# Editing a minibinder against a Streptomyces Knr4/Smi1-like protein

Our target is a Knr4/Smi1-like domain-containing protein from Streptomyces, possibly just one domain of it: MSIGDLLALMPPHAGAGADVDWDAAERAWGTSFPADYKAFVTHYGIGSIDAFLGVFEPSVDDSGQPAGHMADETSVAQELWEFLAGIPGVAAEPDRILTWATDSAADLLCWLRTDGTPDEWPVLVYSRLADEWRLYDCGMAEFLLRVFRAEFPDSPLSGTSMWGAASPRFLTDQEEARITASGQDPWA

Our starting design is a minibinder of 64 residues: MMSEEEIVELINQIIEENSEKEDFTLDELIEEFDEKYEPDSSKQDFRVRSLMLKAFLKYRKKKR

Let's begin with the site. On the target, a helical stretch presents acidic E73 and E79 alongside hydrophobic V76, L80 and F83. Nearby strands and loops supply A51, S104, A106, L108, R128 and D131. The binder lays its third helix across this surface, while its second helix meets target R128.

Every structure and binding outcome here is a prediction from a computed model, with nothing measured. Each round edits the best design so far.

## Round 1: Q44->V and R60->N

We open with two edits in the third helix. Binder Q44 grazes target A51, while binder R60 rests against target F83 and forms a salt bridge with D131. Given Q44->V and R60->N, the model would expect binding that is greatly diminished.

V44 makes a backbone hydrogen bond to target S104. N60 still meets F83, but the bridge is gone, and binder K61 and R64 lose some of their hold on F83. That loosening may be the cause, though the edits aren't separated. We keep the start.

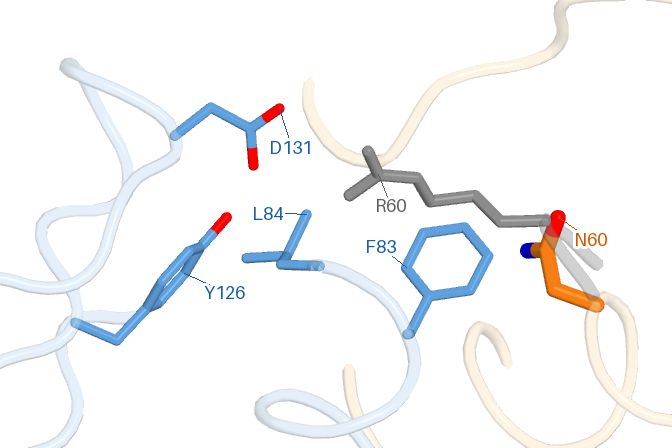
Binder R60->N, with the old side chain gray, the new one orange, and target F83, L84, Y126 and D131 blue. In every panel, a dashed line is a polar contact in that particular model; the description keeps to bonds found in a majority of the models.

## Round 2: F46->A and R60->K

Binder F46 nestles among target S48, A51, L53, G54 and D103. It becomes alanine, while R60, the partner of target D131, becomes lysine. In the model, the pair appears to impair binding severely.

A46 only brushes target T102, and K60 keeps F83 but misses D131 despite its positive charge. A methyl group can hardly fill the space of an aromatic ring, but either loss could matter. Neither edit stays.

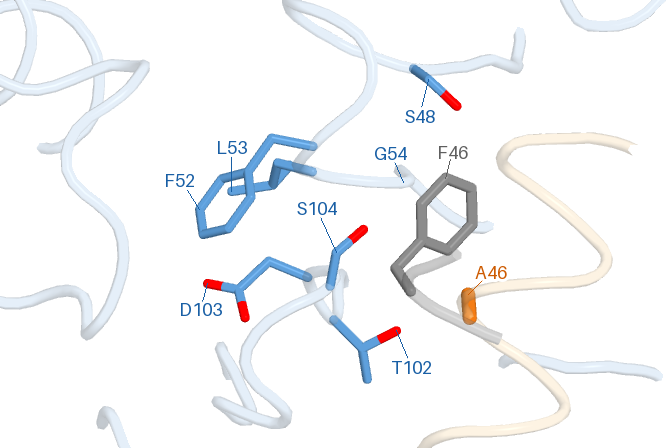
Binder F46->A among target S48, F52, L53, G54, T102, D103 and S104.

## Round 3: L53->Y and L57->F

Now two leucines in the third helix turn aromatic. Binder L53 touches target L108 and Y126, and binder L57 touches target E79, L80 and F83. Seemingly, this variant's predicted affinity, compared with that of the best design so far, is far lower.

The model cannot place this binder reliably, so we have no new contacts to read. Perhaps the rings are too bulky here. We keep both leucines.

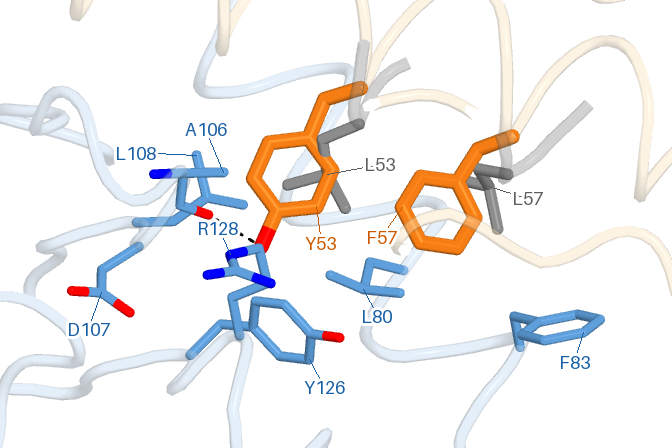
Binder L53->Y and L57->F, with target residues including L80, F83, L108 and Y126.

## Round 4: K43->A and Q44->E

Near the beginning of the third helix, binder K43 and Q44 both skim target A51. For the modelled complex, K43->A with Q44->E is an affinity-neutral change.

A43 grazes target D173, and E44 has no lasting partner. Binder S42 gains packing against target A51 and hydrogen bonding to E176, but binder F46 loses its backbone bond to target S104, and binder L53 leaves target Y126. Gains and losses may cancel, and the start stands.

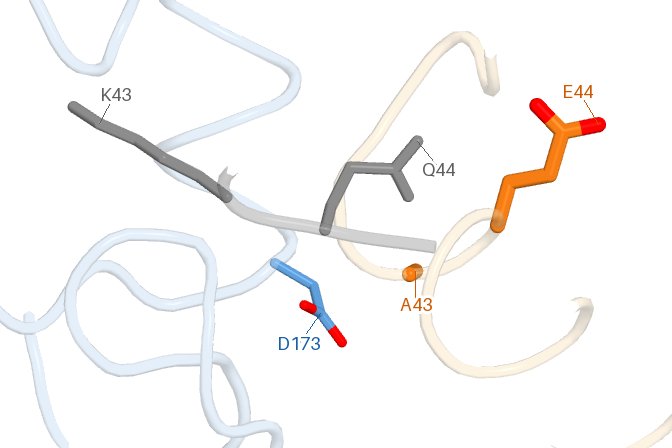
Binder K43->A and Q44->E near target D173, with the old binder laid onto the new pose.

## Round 5: K43->A and D45->L

K43->A returns, now with an edit to binder D45, which lightly touches target A51 and S104. Given K43->A and D45->L, the model would expect improved binding.

L45 settles against target S104, and A43 skims target H69 and D173. As in the previous round, binder S42 engages target A51 and E176, and F46 loses its backbone bond. Leucine plausibly adds packing while removing a negative charge near an acidic surface, but neither edit is tested alone. We carry both forward.

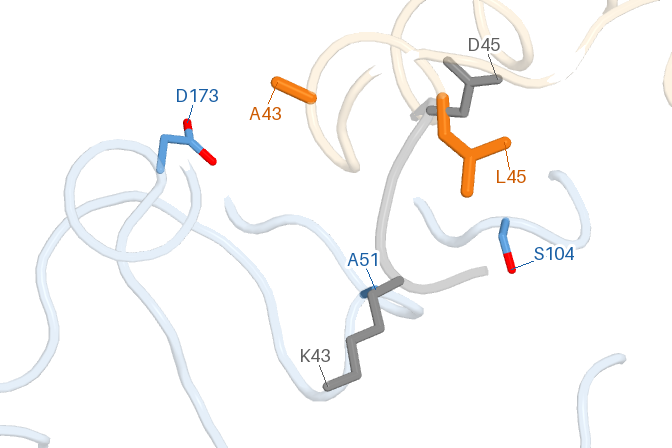
Binder K43->A and D45->L near target A51, S104 and D173, with the old binder laid onto the new pose.

## Round 6: I30->M

Over on the second helix, binder I30 now only grazes target A105, A106 and R128. I30->M appears to have no real effect on predicted binding.

The longer methionine does pack against A105, but so small a contact may not repay the cost of ordering a flexible chain. Isoleucine stays.

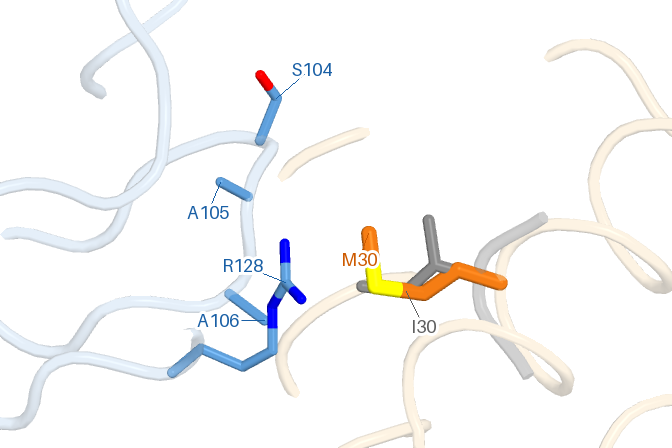
Binder I30->M beside target S104, A105, A106 and R128.

## Round 7: L53->I

Binder L53 currently sits against target A106 and L108. Seemingly, the L53->I variant's computed affinity is about the same as that of the best design so far.

Isoleucine retains those partners and adds target V76. This hydrophobic patch seems to accept different branching at the same size. We stay with leucine.

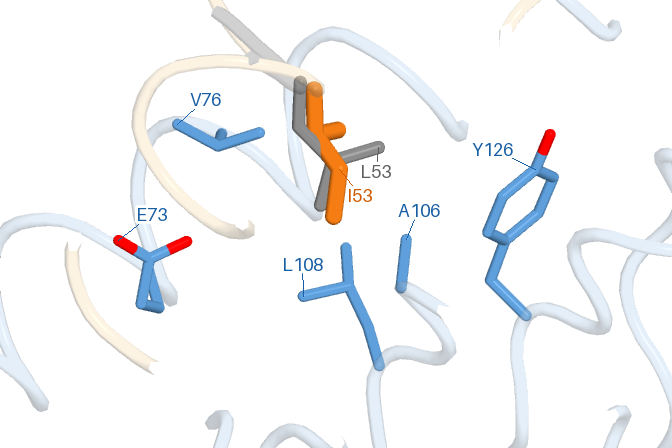
Binder L53->I among target E73, V76, A106, L108 and Y126.

## Round 8: R60->H

Here binder R60, which lies against target F83 and bridges to D131, changes alone. For the modelled complex, R60->H is an affinity-reducing change.

Histidine keeps the F83 contact and loses the bridge. Shorter and mostly uncharged, it is probably a poor partner for that aspartate. We retain arginine.

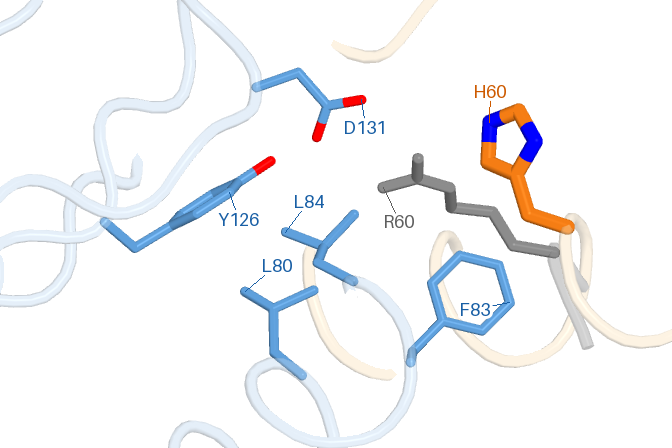
Binder R60->H with target L80, F83, L84, Y126 and D131.

## Round 9: R47->K

Binder R47, in the third helix, now forms a salt bridge with target D72. Given R47->K, the model would expect essentially unaltered binding.

Lysine makes the same bridge, suggesting that either positive side chain serves here. R47 remains.

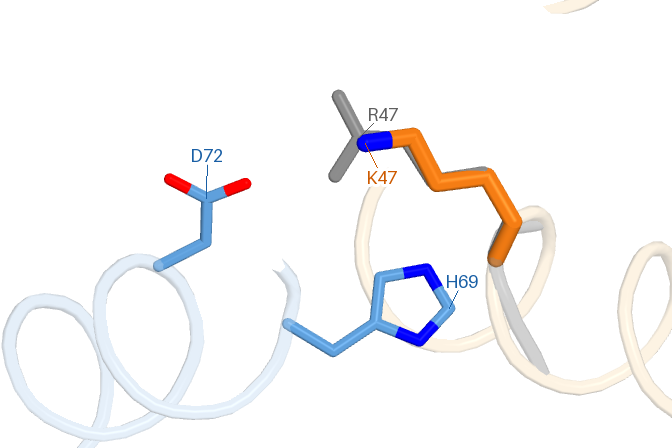
Binder R47->K beside target H69 and D72.

## Round 10: R64->I

The binder's last residue, R64, leans on target F83 and hydrogen-bonds to its backbone. R64->I appears to leave predicted binding much as it was.

Isoleucine keeps the packing without the hydrogen bond, which may be worth little at a chain end. We don't adopt it.

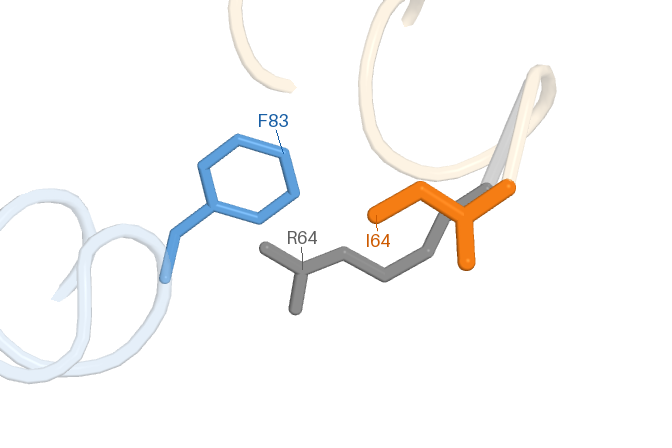
Binder R64->I next to target F83.

## Round 11: S50->G

Within the third helix, binder S50 presses against target E73 and hydrogen-bonds to it. Seemingly, the S50->G variant's predicted affinity is higher than that of the best design so far.

Yet glycine scarcely reaches E73, and it usually destabilizes helices. Its own contacts don't explain the gain. One possibility is that removing the side chain relieves crowding and frees E73 for another partner. We carry G50 forward with A43 and L45.

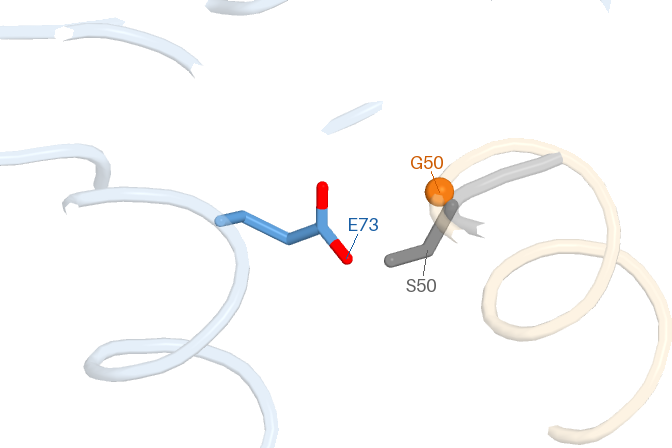
Binder S50->G opposite target E73.

## Round 12: K61->R

Near the end of that helix, binder K61 forms a salt bridge with target E79 and touches F83. For the modelled complex, K61->R is roughly affinity-neutral.

Arginine still meets F83 but trades the bridge for a hydrogen bond to the backbone of E79, apparently an even exchange. Lysine stays.

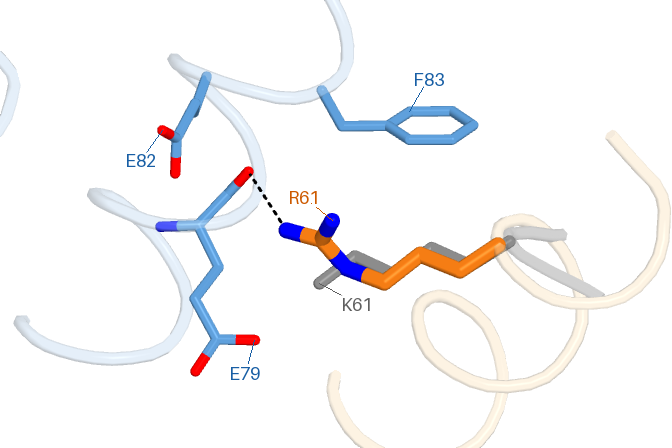
Binder K61->R with target E79, E82 and F83.

## Round 13: I30->M

This edit comes up again with G50 in place, and binder I30 still skims target A105, A106 and R128. Given I30->M, the model would expect about the same binding.

Methionine again rests on A105, and binder F46 picks up target S104. These additions are presumably too marginal to matter, and we keep I30.

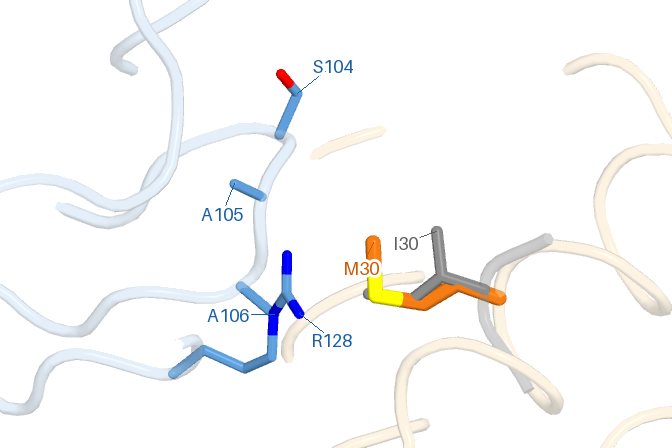
Binder I30->M near target S104, A105, A106 and R128.

## Round 14: R47->A and R60->D

Binder R47 now touches target H69 and bridges to both D72 and E73, while R60 holds target F83 and D131. Together, R47->A and R60->D appear to impair predicted binding sharply.

The new residues still touch H69 and F83, but those salt bridges vanish, as does binder R64's hydrogen bond. D60 may also repel target D131. We can't divide the damage between the edits, and both are dropped.

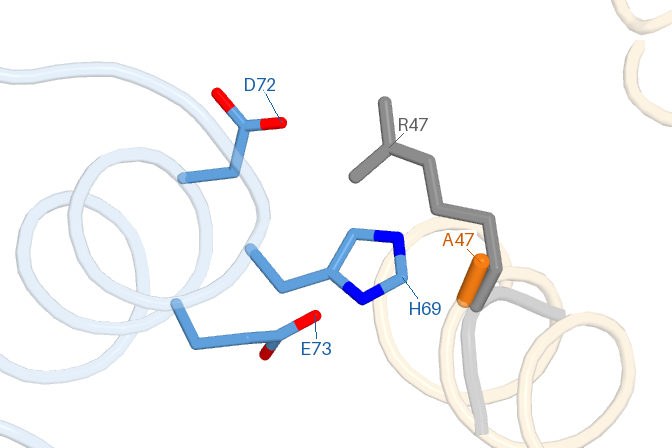
Binder R47->A facing target H69, D72 and E73.

## Round 15: K21->R

Binder K21 lies in a loop with no persistent target contact. Seemingly, the K21->R variant's computed affinity is level with that of the best design so far.

Arginine finds no partner either, which is probably why little changes. We leave K21 in place.

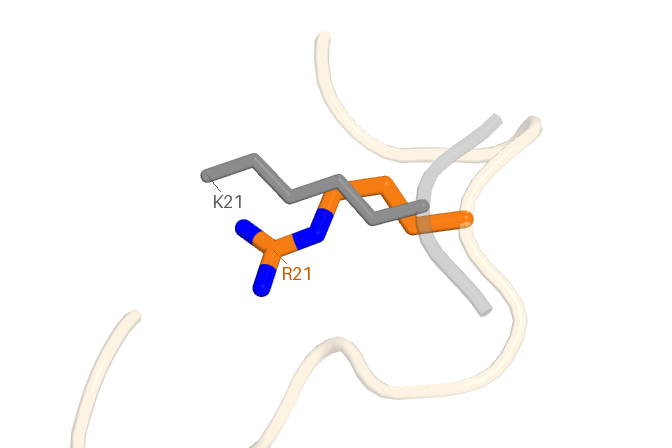
Binder K21->R, with no target residue close enough to draw.

## Round 16: R60->W

Back at binder R60, with its packing on target F83 and its bridge to D131, the replacement is tryptophan. For the modelled complex, R60->W is an affinity-reducing change.

The ring touches both residues but offers D131 no opposite charge, and binder L53 shifts from target A106 to V76. As with histidine, packing seems unable to replace the salt bridge. Arginine stays.

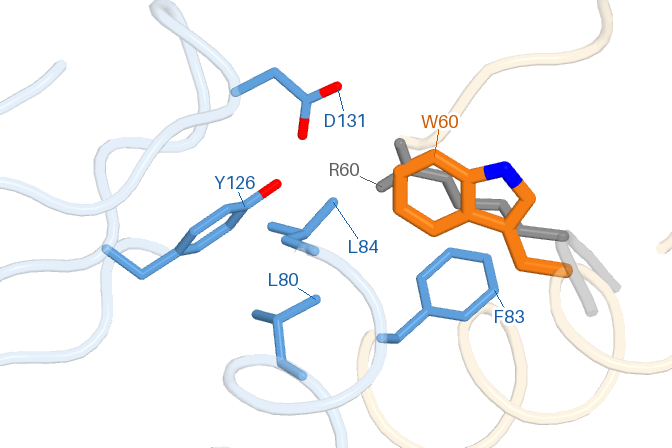
Binder R60->W among target L80, F83, L84, Y126 and D131.

## Round 17: R64->E

This edit reverses the charge of binder R64, which still rests on target F83 and bonds to its backbone. R64->E appears to have no appreciable effect on modelled binding.

Like isoleucine, glutamate keeps only the packing, so neither the charge nor the hydrogen bond seems important here. We keep R64.

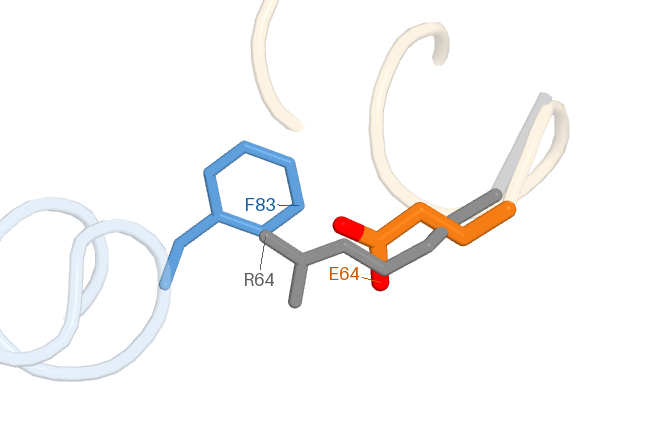
Binder R64->E beside target F83.

## The resulting design: K43->A, D45->L and S50->G

The best design overall comes from round 11, with a confidently modelled interface and better predicted binding than the start: MMSEEEIVELINQIIEENSEKEDFTLDELIEEFDEKYEPDSSAQLFRVRGLMLKAFLKYRKKKR

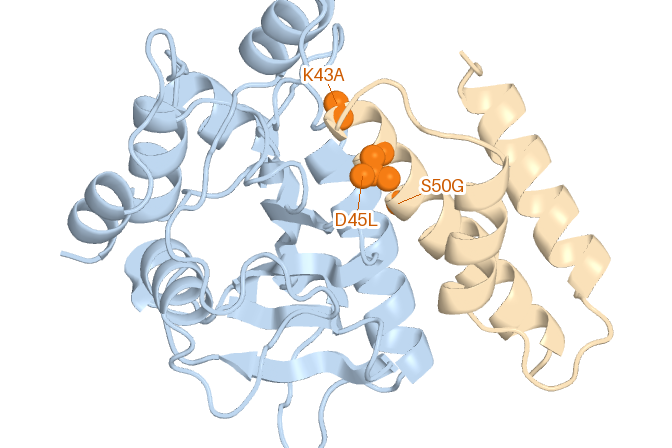
The whole final complex, with the target pale blue, the binder pale orange, and side chains that differ from the start as orange spheres.

So what does this target want? The predictions favor a helix that combines hydrophobic packing with well-placed positive charges. Binder F46 fills the patch around target G54 and T102, binder L53 covers target A106 and L108, and binder L57 meets target L80 and F83. Isoleucine also serves at 53. Arginine is favored at 60, opposite target D131, while arginine or lysine at 47 pairs with target D72. Binder L26 and D27 hold target R128, and binder R49 holds target S104, though no edit tests them.

The predictions also favor glycine over serine at 50, and alanine at 43 together with leucine at 45. Binder positions 21, 30, 61 and 64 tolerate the edits tried.

The clearest thing to avoid is losing binder R60's salt bridge. On the less direct evidence of paired edits, the predictions also argue against trimming binder F46 or R47 to alanine, and against placing aromatic rings at both 53 and 57.